Mutations in a minibinder against a SnoaL-like domain-containing protein

The binder covered a surface made of a glycine-containing strand, whose backbone was open to hydrogen bonding, and neighbouring helices bearing leucines and arginines. This surface belonged to a SnoaL-like domain-containing protein from Actinomycetes. All structures and binding effects described here were computed, not measured.

Target sequence: MIQQTERRYGLDSTDRLTEATAPGPEGARAALESFYYALNSRDGAVLSQVWADNPLVQLNNPVGGILHGRQAVDELYARIFRGALRVRVTFSEVVEYLGERHAVFAGRELGSYGDGVPLAIRTTRYLRYDQGRWSQFHHHGSIDDPAALLAYQRAVSG

Starting minibinder, 94 residues: DNKEVYDAGKEFSRALRRALASDGEDEDAVDALEDAYEDVRDALDEKLEEDDDWNLRSMRRAAEDAYDAFLRNGGKKTLEAELALNNFRFYIIF

Co-folded model of the target and the binder:
Amino acid sequence: MIQQTERRYGLDSTDRLTEATAPGPEGARAALESFYYALNSRDGAVLSQVWADNPLVQLNNPVGGILHGRQAVDELYARIFRGALRVRVTFSEVVEYLGERHAVFAGRELGSYGDGVPLAIRTTRYLRYDQGRWSQFHHHGSIDDPAALLAYQRAVSG
Amino acid sequence: DNKEVYDAGKEFSRALRRALASDGEDEDAVDALEDAYEDVRDALDEKLEEDDDWNLRSMRRAAEDAYDAFLRNGGKKTLEAELALNNFRFYIIF
Repeated sequence: MIQQTERRYGLDSTDRLTEATAPGPEGARAALESFYYALNSRDGAVLSQVWADNPLVQLNNPVGGILHGRQAVDELYARIFRGALRVRVTFSEVVEYLGERHAVFAGRELGSYGDGVPLAIRTTRYLRYDQGRWSQFHHHGSIDDPAALLAYQRAVSG
Repeated sequence: DNKEVYDAGKEFSRALRRALASDGEDEDAVDALEDAYEDVRDALDEKLEEDDDWNLRSMRRAAEDAYDAFLRNGGKKTLEAELALNNFRFYIIF
């Protein structure tokens, strides 16, 4: 099933990891919402659980690099949450590409970091239902404006 | 233990930043950058022979891309060169 949705995932998102155990599409949406809850709330424990414990997970963070495996992903978010960088985004303009055991969500993350510096990321997230729960296996995010990207890279570096 | 790789990576990052600050006109900084690049490349190559880690592969490519961007821009502190430096620093920050 492929459809546009009016759903938004942002500062009002909640931890729905329990609901992410459901095998249907709402479980995938629950996992996705839990990611945005964890990101916006800097909840490292929930964020780690959103990601699959699988050596083939891959994170293409807009700040740079390509990370492989859950340990590398956990280390990145630990660095981000330990630092002064406060990222707040809403994921919207979402198209859902839904299968029985996999889901792709593609849209736009808009918000800010630090003291209100604008942040705009084109984002795709890939989730799978595996071992009794929905979890994220892949994320690609990009910032189109090179000056905005450089500013964000500098802010993450501290 | 990846300490040698990360230490060489930090040195490469510092050397690249120094060379860029001079717009490639400080010959000693440019020579130090070349040496630091060779060191980080060699450390990564050695470690990848022990353990073919895809994160280290990505770090090696980022280092190569950053050095190539420096050369391609004539040592100038351009937006492209700074983006490539910061993309490499992603692997050694913190």

The binder's third helix met target His68. Its fourth ran from target Leu150 to the strand at Gly64 and Gly65, and its tail reached target Arg79. Each trial mutated the best design so far, called the parent sequence.

Trial 1. Asn55Leu+Ile93Val changed an asparagine that hydrogen-bonded to the backbone of target His68 and an isoleucine that contacted target Arg79 and Ser157. Relative to the parent sequence, the pair made a poorer predicted binder. No reliable bound arrangement emerged. Leucine's side chain cannot hydrogen-bond, a possible cause, but neither mutation was isolated.

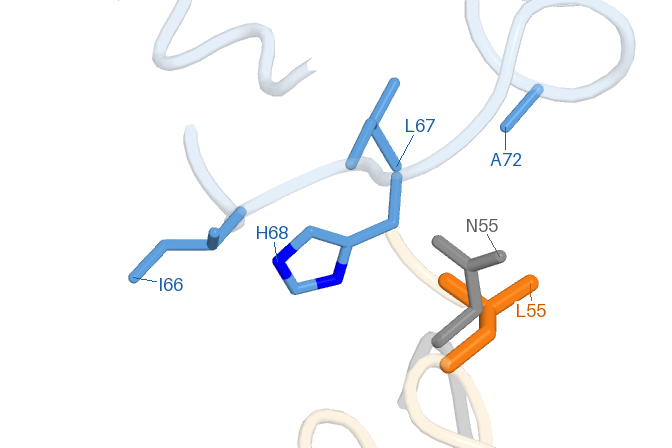
Asn55Leu, with the old side chain gray, the new one orange, and target Ile66, Leu67, His68 and Ala72 blue. Only one of the repeated predictions is pictured each time, with dashes for its possible hydrogen bonds; the text counts only contacts that most of the models share.

Trial 2. Arg89His+Tyr91Phe replaced an arginine that grazed target Ser157 and a tyrosine that lay on target Gly65 and hydrogen-bonded to the Ile66 backbone. The variant was predicted to underperform the parent sequence. Its placement on the target was uncertain, though losing the tyrosine hydroxyl may have contributed.

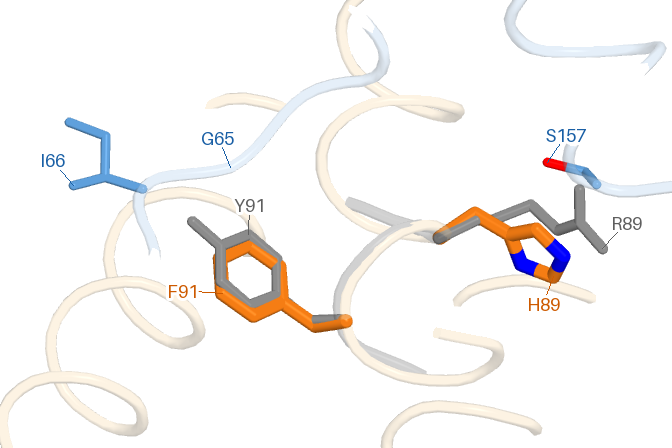
Arg89His+Tyr91Phe beside target Gly65, Ile66 and Ser157.

Trial 3. Asn87Thr altered a fourth-helix residue that rested on target Gly64 and hydrogen-bonded to the Gly65 backbone. The prediction was that it strengthened binding, and it was carried forward. Threonine stayed against Gly64 and bonded instead to target Gln153, suggesting that a compact hydroxyl side chain suited the space between strand and helix.

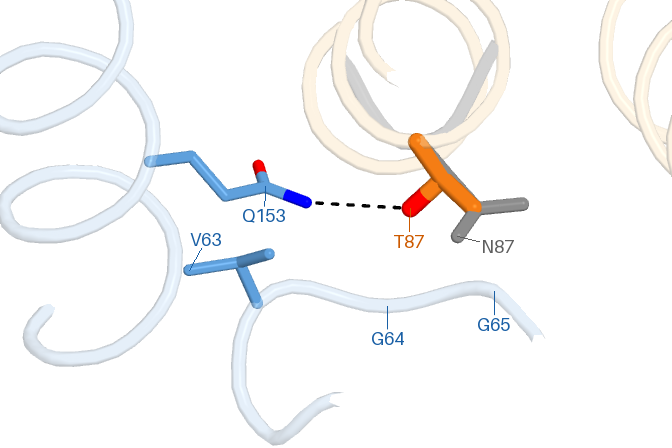
Asn87Thr with target Val63, Gly64, Gly65 and Gln153.

Trial 4. Leu79Ala shortened a fourth-helix side chain lying against target Pro146 and Leu150. Modelled engagement with the target faded. Alanine made no lasting contact, probably because its methyl group could not reach this nonpolar patch.

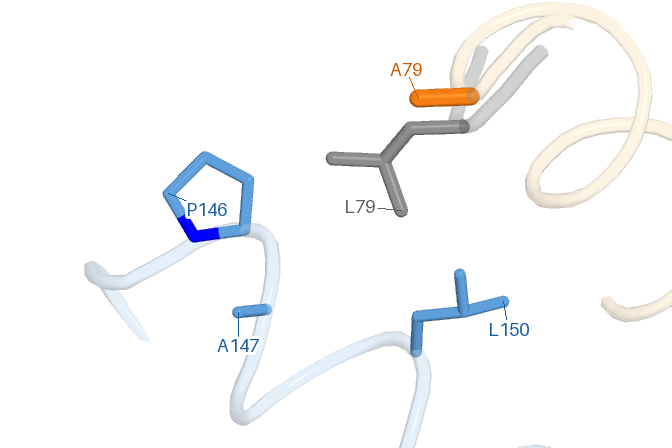
Leu79Ala facing target Pro146, Ala147 and Leu150.

Trial 5. Trp54Tyr exchanged the third-helix aromatic ring that leaned on target His68. The variant was expected to roughly equal the parent sequence in binding and was not retained. Tyrosine kept His68 and added target Leu56, perhaps offsetting its smaller ring.

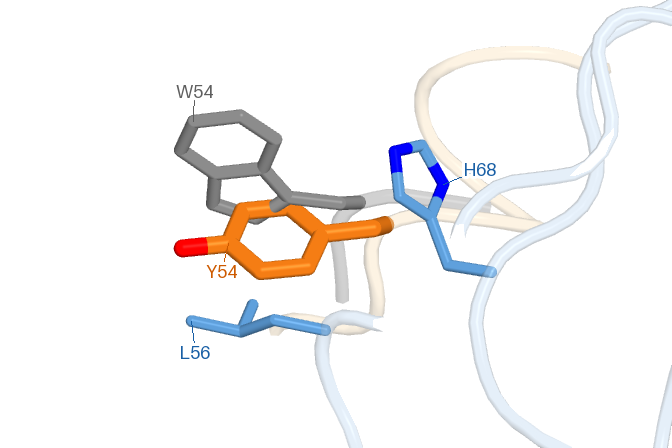
Trp54Tyr near target Leu56 and His68.

Trial 6. The binder was altered by Trp54Leu+Phe90Met, at residues then touching target His68 and Val63, respectively. Its predicted grip tightened, and both mutations joined the parent sequence. Leucine kept His68, while methionine, on the fourth helix, touched both Val63 and target Gln153. Its flexible chain may have fitted better, although the credit could not be divided.

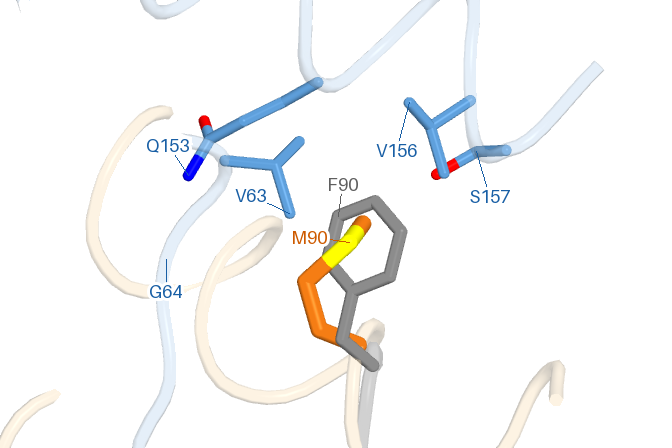
Phe90Met among target Val63, Gln153, Val156 and Ser157.

Trial 7. Leu54Tyr+Met90Gln changed the leucine on target His68 and the methionine on target Val63 and Gln153. The result was a poorer predicted binder than the parent sequence. Tyrosine added target Leu56, glutamine hydrogen-bonded to target Ser157, and binder Ser58 bonded to His68. The tail, however, lost its bond to target Arg79 and its contact with Leu76. The new bonds may not have repaid those losses and the cost of dehydrating an amide.

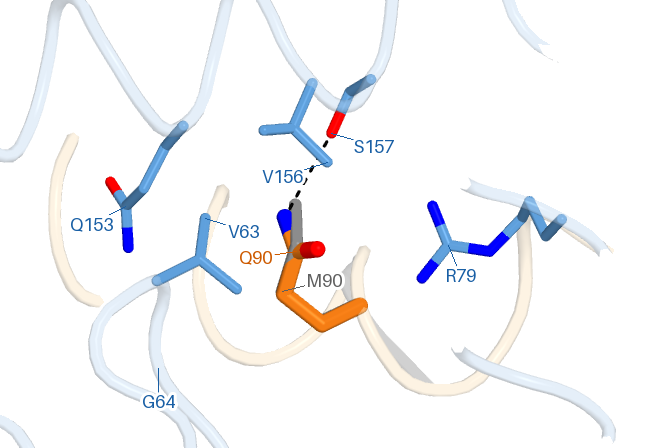
Met90Gln with target Val63, Arg79, Gln153 and Ser157.

Trial 8. Leu54Thr put a small polar residue in place of the leucine against target His68. This binder underperformed the parent sequence in the predictions. Threonine still touched His68, so the contacts offered no explanation, though its smaller nonpolar surface or weaker helix preference might.

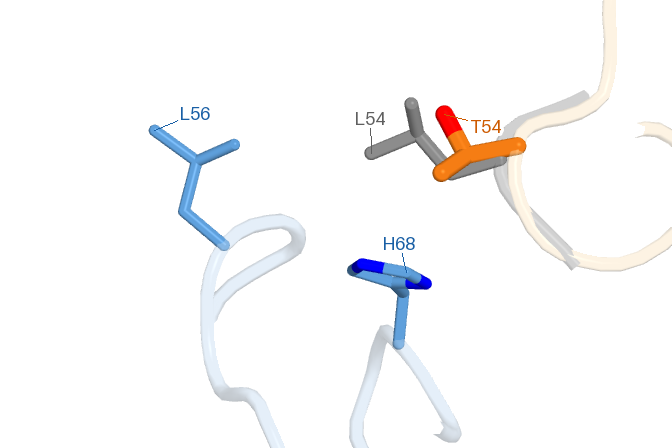
Leu54Thr beside target Leu56 and His68.

Trial 9. Met90Phe+Ile93Ser replaced the methionine on target Val63 and Gln153 and the isoleucine whose backbone bonded to target Arg79. Binding was computed to weaken. Phenylalanine touched target Val63, Gly65, Leu67 and Leu76, and serine bonded to Arg79. However, position 90 left Gln153 and binder Phe94 left Leu76, so the ring may have displaced more useful contacts.

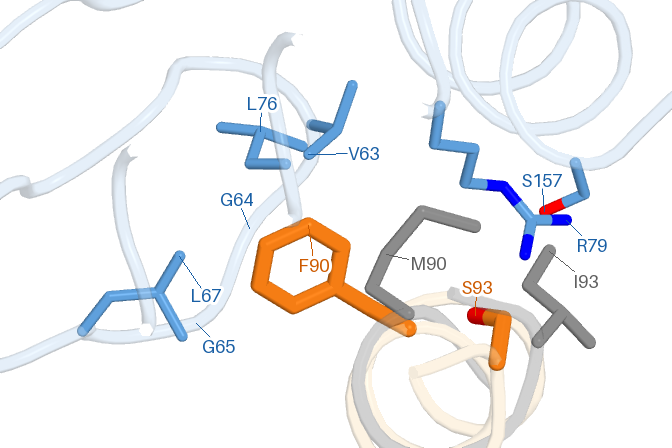
Met90Phe+Ile93Ser with target Val63, Leu67, Leu76 and Arg79.

Trial 10. Ile93Trp enlarged the tail residue that held target Arg79 through its backbone. Predicted engagement remained about steady, and isoleucine stayed. Tryptophan preserved the bond and spread over target Arg79, Ile80, Val156 and Ser157, but this extra coverage apparently added little.

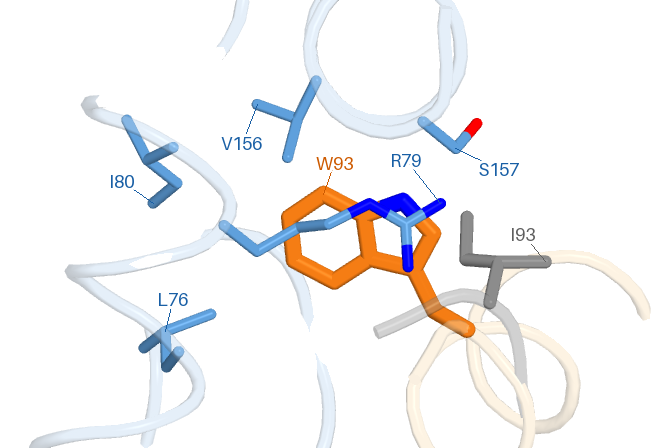
Ile93Trp among target Arg79, Ile80, Val156 and Ser157.

Trial 11. Leu54Phe+Met90Ser changed the residue on target His68 and the one spanning target Val63 and Gln153. The variant was expected to fall far short of the parent sequence in binding. Phenylalanine added target Leu56, and binder Leu83, Thr87 and Tyr91 gained contacts, but serine only brushed the target. Lost nonpolar bulk at position 90 was a plausible, unisolated cause.

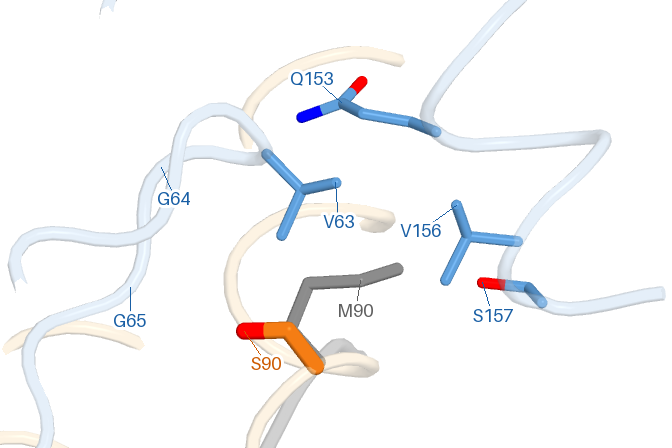
Met90Ser near target Val63, Gly65 and Gln153.

Trial 12. Leu79Phe+Glu82Arg altered the leucine on target Pro146 and Leu150 and a fourth-helix glutamate that touched Leu150 and formed a salt bridge with target Arg154. The modelled grip loosened greatly. Phenylalanine lay on target Ala147 and Leu150, while the new arginine sat close to Arg154. Exchanging attraction for repulsion probably contributed.

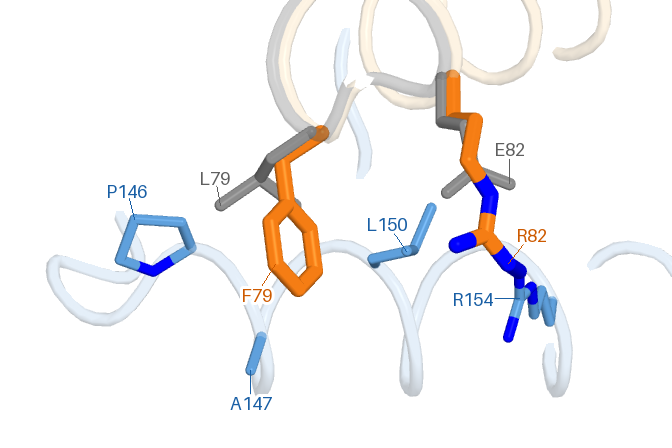
Leu79Phe+Glu82Arg facing target Pro146, Ala147, Leu150 and Arg154.

Trial 13. Leu83Gln+Asn86Asp changed a fourth-helix leucine against target Leu149 and Leu150 and an asparagine against target Gln153. Together they made a far poorer predicted binder. Glutamine bonded to the backbone of target Pro146 and aspartate paired with target Arg154, but the Leu149 contact and the tail's bond to target Arg79 disappeared. Polar bonds seemingly could not substitute for hydrophobic packing here.

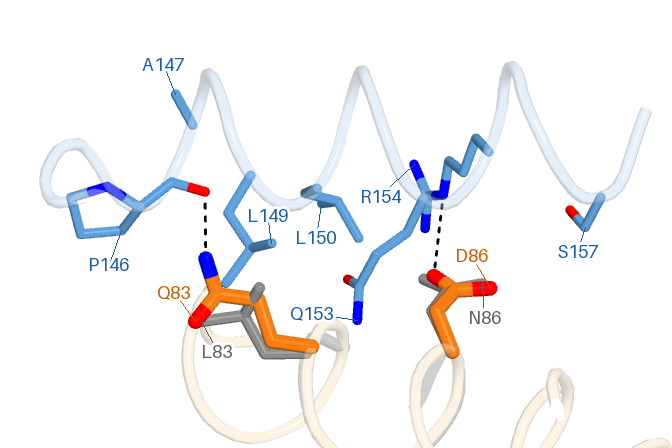
Leu83Gln+Asn86Asp with target Pro146, Leu149, Leu150 and Arg154.

Trial 14. Ser58Leu+Ile93Tyr replaced a third-helix serine, then only skimming target Ile66 and His68, and the isoleucine bonded to target Arg79. The variant was predicted to underperform the parent sequence by a wide margin. Leucine settled on Ile66, but tyrosine scarcely met Arg79. The lost backbone bond may have mattered, although either mutation could have been responsible.

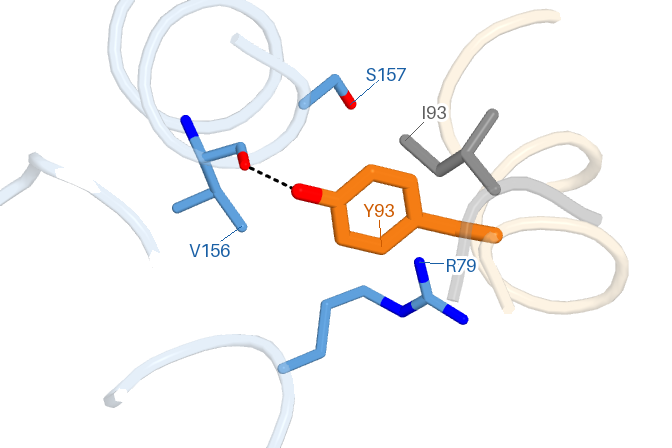
Ile93Tyr beside target Arg79, Val156 and Ser157.

Trial 15. Asn86Lys+Ile93Ser changed the residues contacting target Gln153 and Arg79, respectively. Computed binding weakened sharply. Lysine lay along target Leu150, Gln153 and Arg154, while serine found no stable partner. Binder Met90 shifted from target Val63 to Leu67 and Arg79, and binder Phe94 left target Leu76. Both a disturbed tail and positive charge near Arg154 were possible causes.

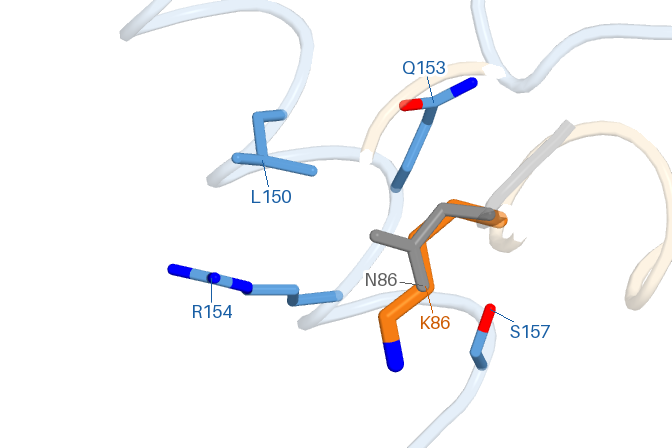
Asn86Lys with target Leu150, Gln153 and Arg154.

Trial 16. Ile93His changed only the tail residue whose backbone bonded to target Arg79. Engagement was predicted to fade. Histidine rested against Arg79 without that bond, which tryptophan had preserved, suggesting that this side chain helped position the tail's backbone.

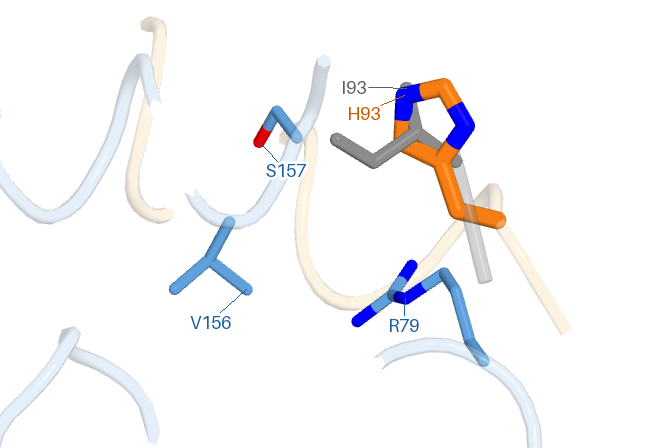
Ile93His near target Arg79, Val156 and Ser157.

Trial 17. Ser58Glu+Leu83Val replaced the serine skimming target Ile66 and His68 and the leucine on target Leu149 and Leu150. The variant was expected to surpass the parent sequence in binding, and both mutations were kept. Glutamate lay against Ile66 and His68 and hydrogen-bonded to the latter, plausibly through its longer reach. Valine retained Leu149 and its backbone bonded to target Gln153. Binder Leu79 lost target Pro146 and Leu150, contacts apparently dispensable in this arrangement.

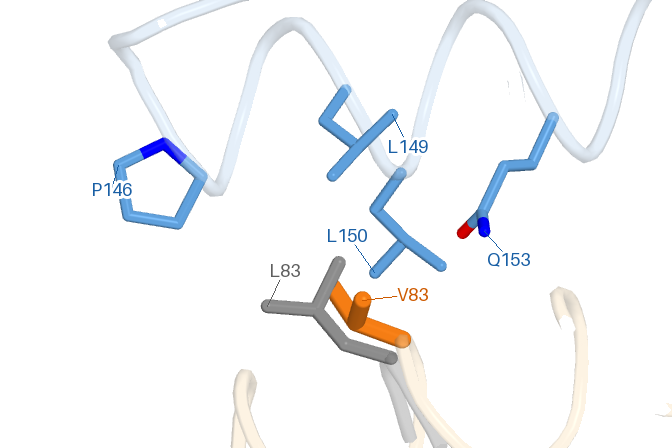
Leu83Val facing target Pro146, Leu149, Leu150 and Gln153.

Trial 18. Val83Leu+Met90Phe restored two starting residues, replacing the valine on target Leu149 and Gln153 and the methionine on target Val63. The predicted grip loosened. Binder Leu83 regained target Leu150, binder Leu79 recovered its contacts, and phenylalanine kept Val63. Binder Glu58 and Asn86, however, lost their packing against target His68 and Leu150, respectively, which may have outweighed those gains.

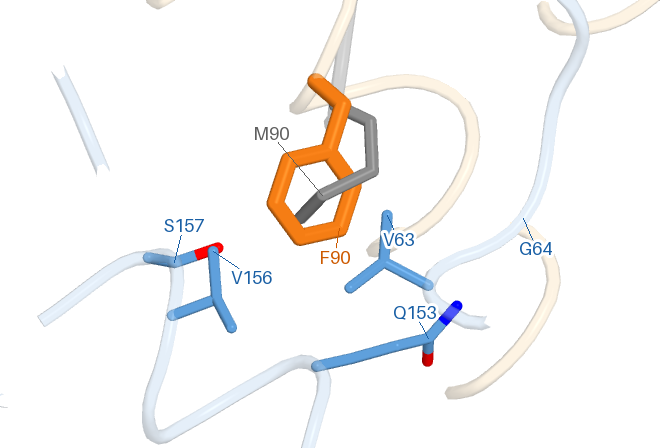
Met90Phe among target Val63, Gly64, Gln153 and Val156.

The best design came from trial 17 and carried Trp54Leu+Ser58Glu+Leu83Val+Asn87Thr+Phe90Met. It was predicted to bind far better than the starting design, with a confidently modelled interface.

Final sequence: DNKEVYDAGKEFSRALRRALASDGEDEDAVDALEDAYEDVRDALDEKLEEDDDLNLREMRRAAEDAYDAFLRNGGKKTLEAEVALNTFRMYIIF

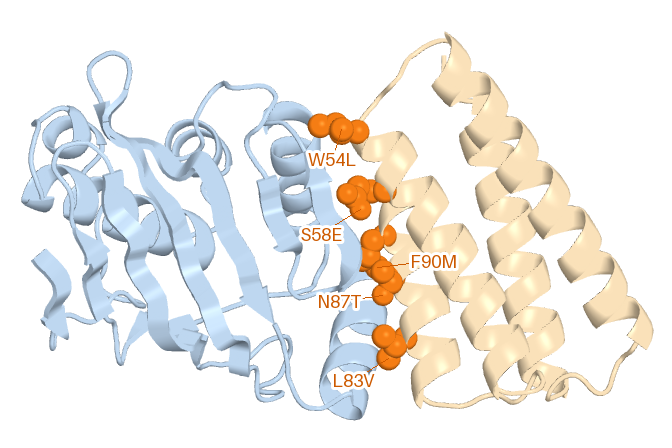
The final complex, with the target pale blue, the binder pale orange and the side chains that differ from the start as orange spheres.

Along the target's strand, the predictions favored a binder with a sizeable, largely nonpolar residue at 54 and hydrogen-bonding Asn55 and Glu58, all around target His68. Binder Tyr91 bonded to the strand backbone, and Thr87 linked target Gly64 and Gln153. They also favored flexible, nonpolar Met90 against target Val63, compact Val83 against target Leu149, and acidic Glu82 opposite target Arg154. Apart from 54 and 87, these positions were changed only in pairs, so their individual roles remained inferences. In the binder's tail, isoleucine and tryptophan served about equally at 93.

The predictions disfavored threonine at binder position 54, histidine at 93, and alanine at 79 while that position touched the target. Paired mutations also argued against polar residues at 83 or 90, positive charge near target Arg154, and removing the hydrogen-bonding groups at 55 and 91. Additional contacts alone did not assure better predicted binding.